Engineer: The target is an ASCH domain-containing protein from Lewinellaceae.

Target sequence: MSKAASILPIPVKRESFDAILAGTKKEEYRAFSPFWISRLATVNDQGEIESLREYDIVRFRHGSSSNSRIMDVEFKKIVIEEYTDEPEDSEERYGFAIILGEVLQTENV

Starting antibody Fv, with heavy (H:) and light (L:) chains numbered sequentially: VH: EVQLVESGGGLVQPGRSLKLSCLASGSSFSDSEMKWIRQAPGKGLEWVASIQDDADGKYYADTVKGRFTISRDNARNTLYLQMTSLRSEDTALYYCAALFEDEDGELKEFWGPGTVVTVSS VL: EIVLTQSPTTMAASPGEKVTLNCLASSSVFYVTWYQQKSGASPKLWIYGASKLASGVPNRFSGSGSGTSYSLAISSMEAEDVATYYCLHTDRSQRETFGAGTKLELK

The two are predicted to dock like this:
């Protein structure tokens, strides 16, 4: 049996949804928080980032109901970016960038 | 918003088992991280376990590891806590909580009213 | 193993007074959350990421800190702020540790 596609669900505001759909935005950013670390990285027993997760699809959702606009986009990779202007122990020192490929399908768009 | 209702609490003897349920309503269950937090009578909060939205990540407090199992059924919007080898120190009000980030990047967290577990001989 | 020490254990304040509640970590932590719990009620998310107010939290509340020292402040105490406040640390391995709480009372 083939494996089901792995999907990274991401809620986005209207401006980001539209830009990704139009192809003008190729990266999506998320904070370096416990919530996103668990979804975007694997962590060893010492609390160090071991690797960045891989997905087949990034599923963007705009709206808060069954009528949400949905867009599946090719996942390319996740990158951790360092912002050296920020203090080393600051949450804002690092961030995640999710690199996007082609729009694969849409729903309610 | 999200509404959470816990059930399955009760009075049990030490060494026995009990399974808690938390039924969620709302559009965000499958995208949420779910947690069990407990509060012993007159005491503070203690984290028990967490589970990721796709159920692959499961995390436990050292005090319950090996005895409790967290699980979820996203089709039924239900979170579970299977408790075994119960001890008197597990006596507490058990809360279910759901955590997610909305489209504006704001963190939201909703709690149920809790279900009481009493472990007594 | 991180221990969060909240101080003071109990605090009383008159309406209009400034309130500061402290949370001291035994070693440096990167992500601190605050919860408000009123008597007989479930806790509510109050402040996350050390300084970001949860939805619906009045602007008189603020959070600050880094490293080992964190605080929750109320610029002007109101009767509705009577509650127990818990700080929480979440580590990169998703383990969570609560402080013991500070009970804030009306003087």

Analyst: All structures and binding outcomes here are computer predictions, not measurements.

Engineer: The first step changes H:aspartate 53 to serine in CDR-H2 and H:leucine 99 to arginine in CDR-H3. What happens?

Analyst: Computed binding goes down sharply. H:Asp53 forms a salt bridge with the target's Arg39, whereas serine only grazes Arg39 and Pro9. H:Arg99 keeps leucine's contact with target Phe35, but probably brings an unwelcome charge to that aromatic surface. The starting design remains the running best.

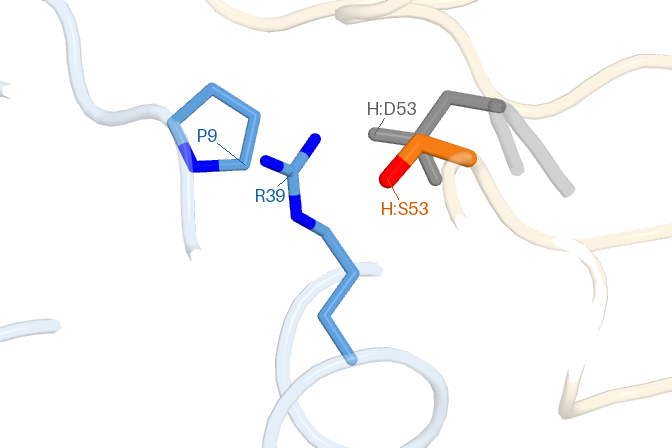
H:aspartate 53 to serine near Pro9 and Arg39, with the old side chain gray, the new one orange and target residues blue. These views use one predicted model apiece and draw its polar contacts as dashes; the description keeps to bonds found in a majority of the models.

Engineer: What about H:glutamate 103 to aspartate with L:threonine 90 to glutamine, in the two CDR3 loops?

Analyst: The pair is predicted to be strongly deleterious. H:Glu103 lies against target Pro11 and Val12 and hydrogen-bonds to the backbone of Lys13 and Gly63, while L:Thr90 meets Pro34. Shortening one and lengthening the other may spoil the fit, but the variant cannot be placed reliably.

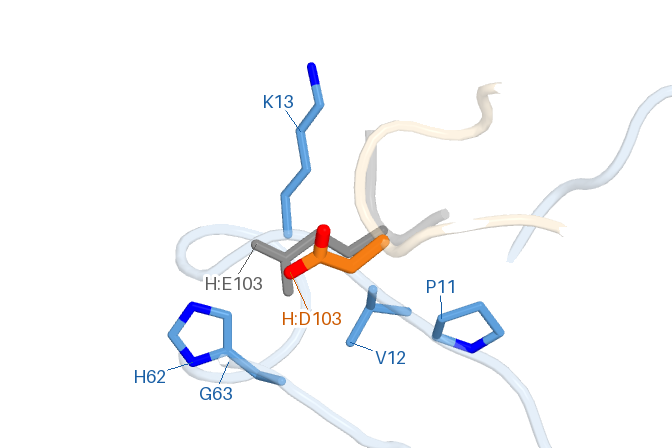
H:glutamate 103 to aspartate beside Pro11, Val12, Lys13 and Gly63.

Engineer: And H:phenylalanine 100 to leucine in CDR-H3, with L:phenylalanine 30 to leucine in CDR-L1?

Analyst: That is expected to hurt badly. H:Phe100 only brushes Phe35, while L:Phe30 covers Pro34 and Ile37 on the same target helix. Leucine offers less hydrophobic surface, though the uncertain pose leaves that explanation tentative.

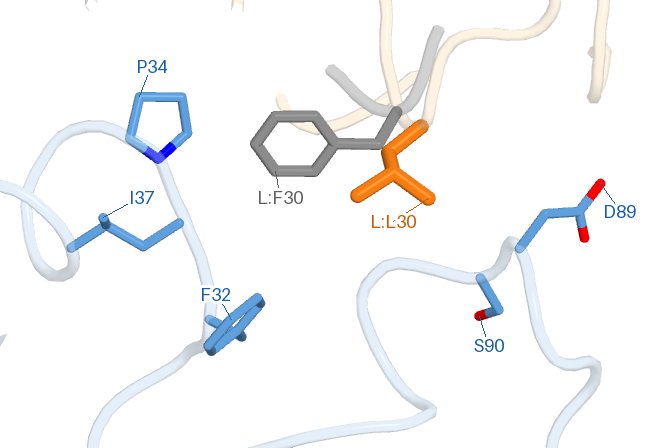
L:phenylalanine 30 to leucine, overlaid on the earlier pose near Pro34 and Ile37.

Engineer: How does L:phenylalanine 30 to isoleucine fare with L:glutamine 94 to histidine, in CDR-L3?

Analyst: Computed binding goes down steeply. L:Gln94 normally hydrogen-bonds to the Pro34 backbone and touches Ser38, which a rigid histidine ring might not reproduce. Both substitutions alter residues facing that helix, and no dependable pose emerges.

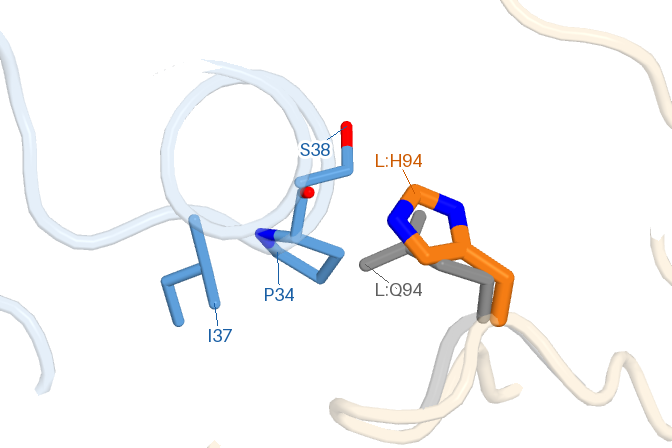
L:glutamine 94 to histidine beside Pro34, Ile37 and Ser38.

Engineer: Next is H:phenylalanine 100 to serine with L:phenylalanine 30 to methionine.

Analyst: The prediction is severely deleterious, with the placement again unresolved. Flexible methionine may be a poor stand-in for the ring over Pro34 and Ile37, but every L:Phe30 replacement comes with another substitution, so blame is unclear.

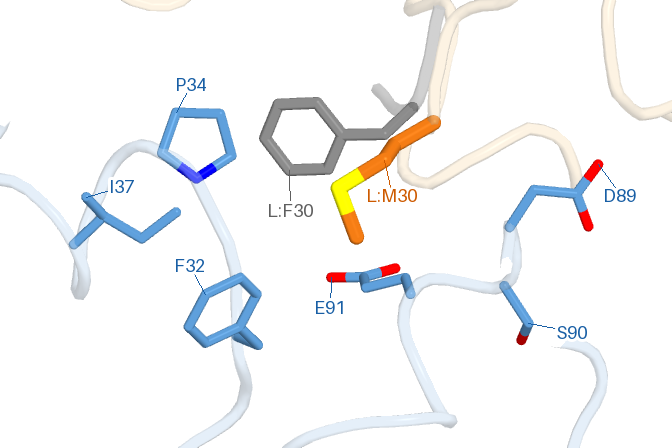
L:phenylalanine 30 to methionine, superimposed on the earlier pose near Pro34 and Ile37.

Engineer: What of H:aspartate 53 to phenylalanine, plus H:glycine 105 to glutamate in CDR-H3?

Analyst: Computed binding goes up, and both enter the running best. H:Phe53 trades the salt bridge for packing against Pro9 and Arg39, plausibly because a ring suits proline and arginine's long, flat side chain. Where glycine had no stable contact, H:Glu105 forms a salt bridge with target Arg30, despite nearby Glu28. Either substitution could drive the gain. Meanwhile, L:Phe30 leaves Pro34 and Ile37.

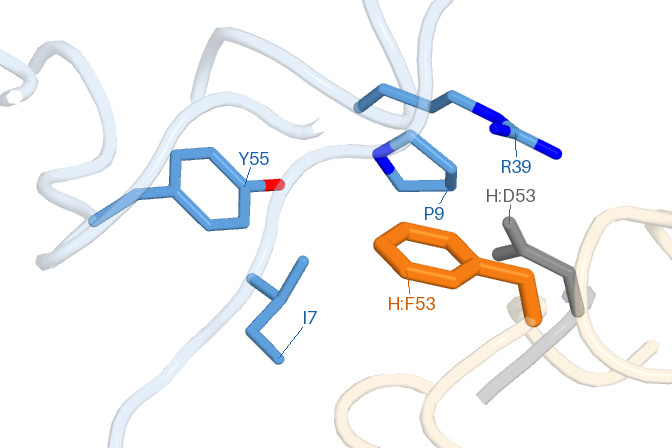
H:aspartate 53 to phenylalanine among Ile7, Pro9, Arg39 and Tyr55.

Engineer: From there, H:glutamate 103 to leucine and L:threonine 90 to methionine?

Analyst: They are expected to hurt greatly. Leucine keeps Pro11 and exchanges Val12 for Gly63, and methionine still meets Pro34. Elsewhere, H:Asp56 loses its salt bridge to target Arg53, and H:Asp104 leaves Lys13. The modest local changes hardly explain so large a drop.

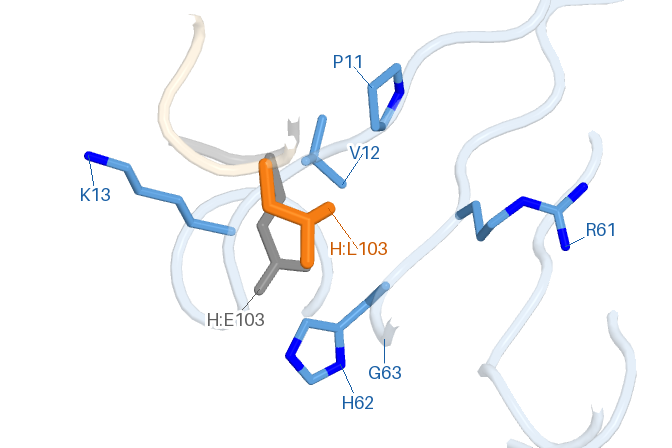
H:glutamate 103 to leucine near Pro11, Val12 and Gly63.

Engineer: What about H:aspartate 56 to leucine in CDR-H2, with H:phenylalanine 100 to leucine?

Analyst: This is predicted to be neutral, so the running best stands. H:Leu56 gives up the Arg53 salt bridge, which therefore seems dispensable. H:Leu100 skims Phe35 as before, and its tolerance here casts suspicion on L:Leu30 in the third step.

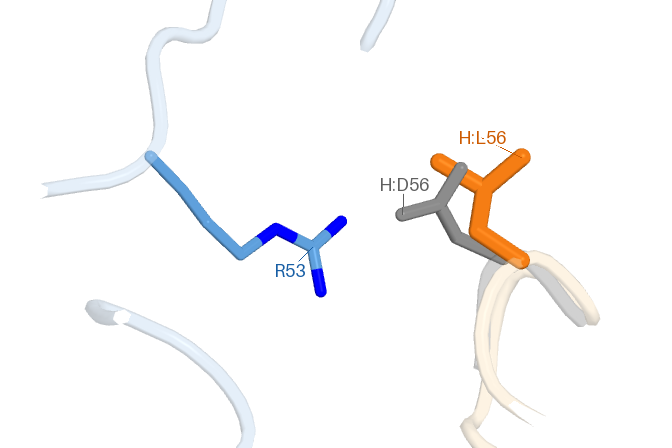
H:aspartate 56 to leucine beside Arg53.

Engineer: And H:leucine 99 to threonine with L:serine 93 to glutamine, in CDR-L3?

Analyst: Computed binding holds level, and neither is kept. Threonine largely withdraws from Phe35, suggesting leucine's bulk is not essential. L:Gln93 hydrogen-bonds to the backbone of target Asp45 instead of Asn44, apparently an even trade.

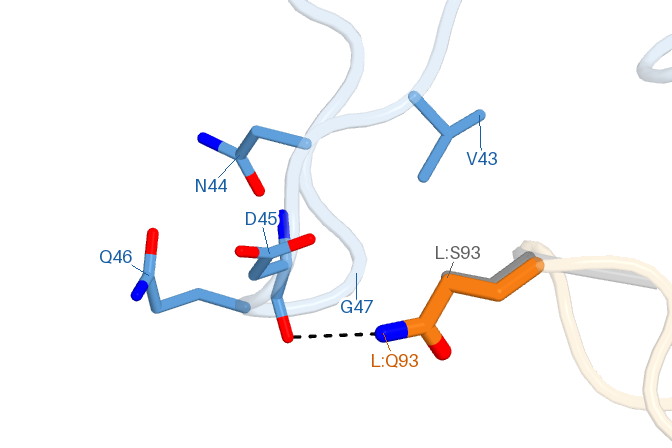
L:serine 93 to glutamine alongside Asn44 and Asp45.

Engineer: Now H:glutamate 101 to valine in CDR-H3, with L:glutamine 94 to serine?

Analyst: These are expected neither to help nor to hurt, and are left behind. Valine preserves contact with target Phe35 and Trp36 without glutamate's hydrogen bond to Trp36, so covering those rings may be what matters. Serine loses the bond to the Pro34 backbone, with no evident net cost.

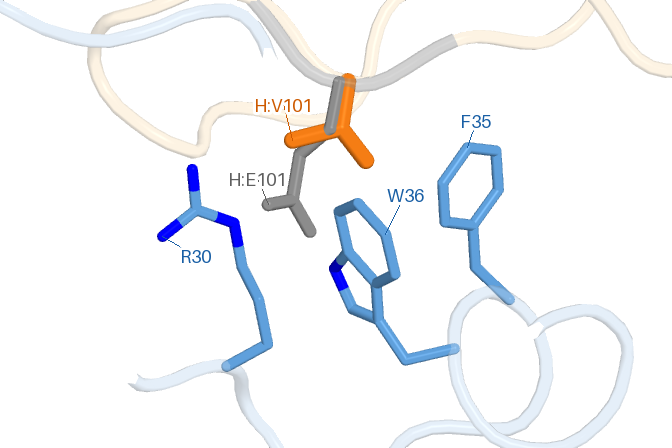
H:glutamate 101 to valine beside Phe35 and Trp36.

Engineer: What follows from H:aspartate 104 to glycine and L:arginine 92 to tyrosine, both in CDR3 loops?

Analyst: Computed binding goes down. Glycine swaps contact with Lys13 for a backbone hydrogen bond to Pro11, and may loosen the loop. L:Arg92 spans target Phe32, Ile37 and Gly47, whereas tyrosine meets Ile37 and Val43. A new salt bridge from H:Glu105 to Lys13 does not rescue the pair.

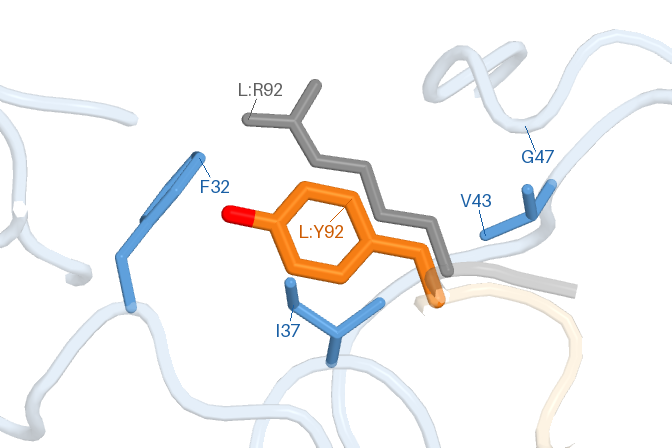
L:arginine 92 to tyrosine among Phe32, Ile37, Val43 and Gly47.

Engineer: In CDR-H1, how about H:aspartate 31 to glutamate and H:serine 32 to alanine?

Analyst: The pair is predicted to be beneficial and joins the running best. H:Glu31 retains the Pro9 contact and backbone hydrogen bond to Arg39, and adds a salt bridge with target Arg61. Its extra reach is the likely reason, since alanine, like serine, only grazes Arg39. The gain comes despite H:Glu33 losing its salt bridge with Arg39.

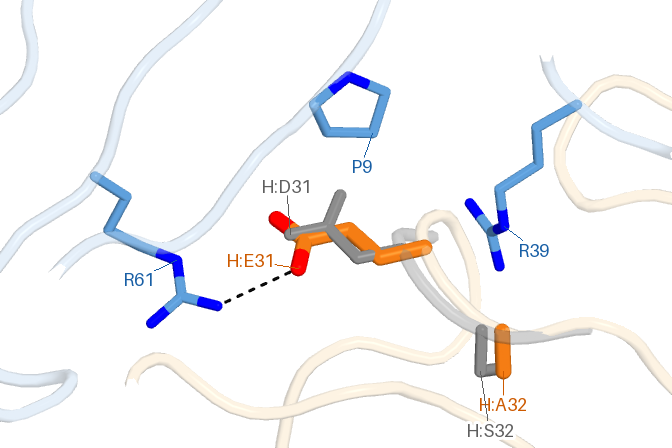
H:aspartate 31 to glutamate and H:serine 32 to alanine near Pro9, Arg39 and Arg61.

Engineer: Then H:glutamate 33 to aspartate in CDR-H1, with H:glutamine 52 to aspartate in CDR-H2?

Analyst: Computed binding is essentially unchanged, leaving the running best in place. H:Asp33 forms a salt bridge with Arg39, and H:Asp52 with Arg53, but glutamine's hydrogen bond to Ser38 and contact with Arg39 disappear. Gains and losses may cancel.

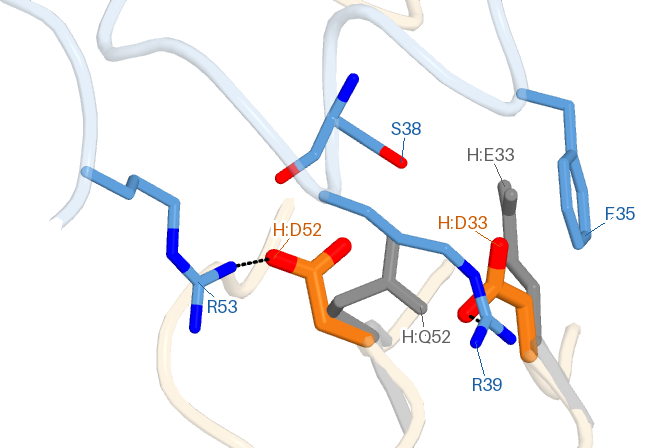
H:glutamate 33 and H:glutamine 52 to aspartate near Ser38, Arg39 and Arg53.

Engineer: What about H:glutamine 52 to serine with H:aspartate 56 to arginine?

Analyst: That is expected to help, and both are carried forward. H:Arg56 replaces the Arg53 salt bridge with a like-charge encounter, yet hydrogen-bonds to the backbone of target Glu54 and rests against Tyr55. Serine makes little contact but perhaps frees room for H:Glu33, which now engages Phe35, Ser38 and Arg39.

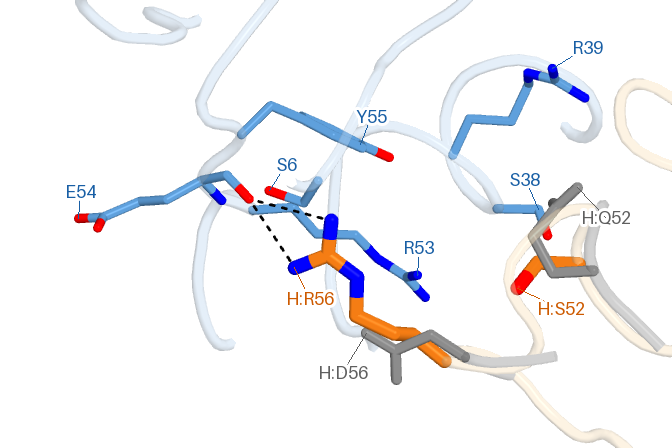
H:glutamine 52 to serine and H:aspartate 56 to arginine near Ser38, Arg53, Glu54 and Tyr55.

Engineer: And H:arginine 56 to lysine with L:phenylalanine 30 to tyrosine?

Analyst: The predicted effect is neutral, so neither is adopted. Lysine loses Glu54 and Tyr55, suggesting arginine is not indispensable. L:Phe30 now sits against target Asp89, Ser90 and Glu91, and tyrosine keeps a ring there, exchanging Asp89 for Pro34.

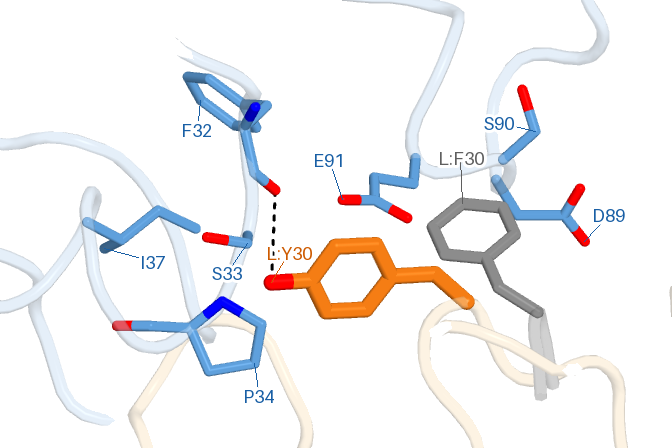
L:phenylalanine 30 to tyrosine near Pro34, Asp89, Ser90 and Glu91.

Engineer: How about H:aspartate 54 to glycine in CDR-H2, with L:phenylalanine 30 to serine?

Analyst: Computed binding goes down. Glycine forfeits the salt bridge from H:Asp54 to Arg53, and serine scarcely reaches Asp89 and Glu91. Either loss could be responsible.

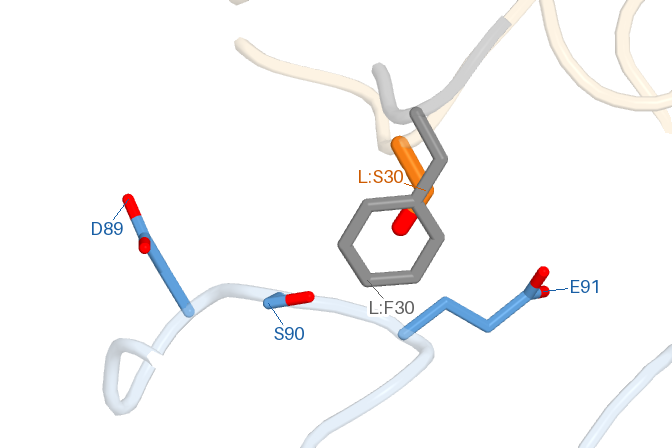
L:phenylalanine 30 to serine beside Asp89, Ser90 and Glu91.

Engineer: Which design is best overall?

Analyst: The one carrying H:Glu31, H:Ala32, H:Ser52, H:Phe53, H:Arg56 and H:Glu105. Its predicted binding is far better than the start's, with a confidently modelled interface.

Final sequence: VH: EVQLVESGGGLVQPGRSLKLSCLASGSSFSEAEMKWIRQAPGKGLEWVASISFDARGKYYADTVKGRFTISRDNARNTLYLQMTSLRSEDTALYYCAALFEDEDEELKEFWGPGTVVTVSS VL: EIVLTQSPTTMAASPGEKVTLNCLASSSVFYVTWYQQKSGASPKLWIYGASKLASGVPNRFSGSGSGTSYSLAISSMEAEDVATYYCLHTDRSQRETFGAGTKLELK

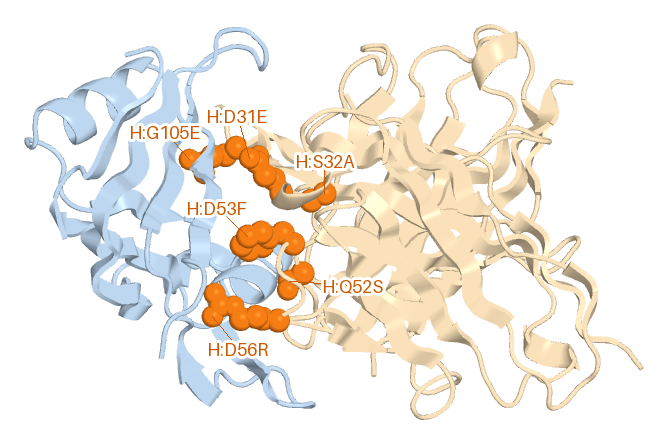
The final complex, with the target pale blue, the binder pale orange and changed side chains as orange spheres.

Engineer: So what does this target want?

Analyst: The predictions favor acidic side chains facing its basic residues: H:Glu31 for Arg61, H:Glu33 for Arg39, H:Asp54 for Arg53, H:Asp104 for Lys13 and H:Glu105 for Arg30. They also favor a ring at H:53, against Leu8, Pro9, Arg39 and Tyr55, and small serine at H:52 paired with arginine at H:56. Coverage of Phe35 and Trp36 from H:101 persists with glutamate or valine.

Substitutions come in pairs, so individual credit is uncertain. Still, the predictions argue against removing the aromatic ring at L:30, replacing H:Glu103 together with L:Thr90, or replacing H:Asp104 together with L:Arg92. They also disfavor serine at H:53 combined with arginine at H:99. Extra salt bridges do not guarantee better computed binding, and giving one up for close packing can be worthwhile.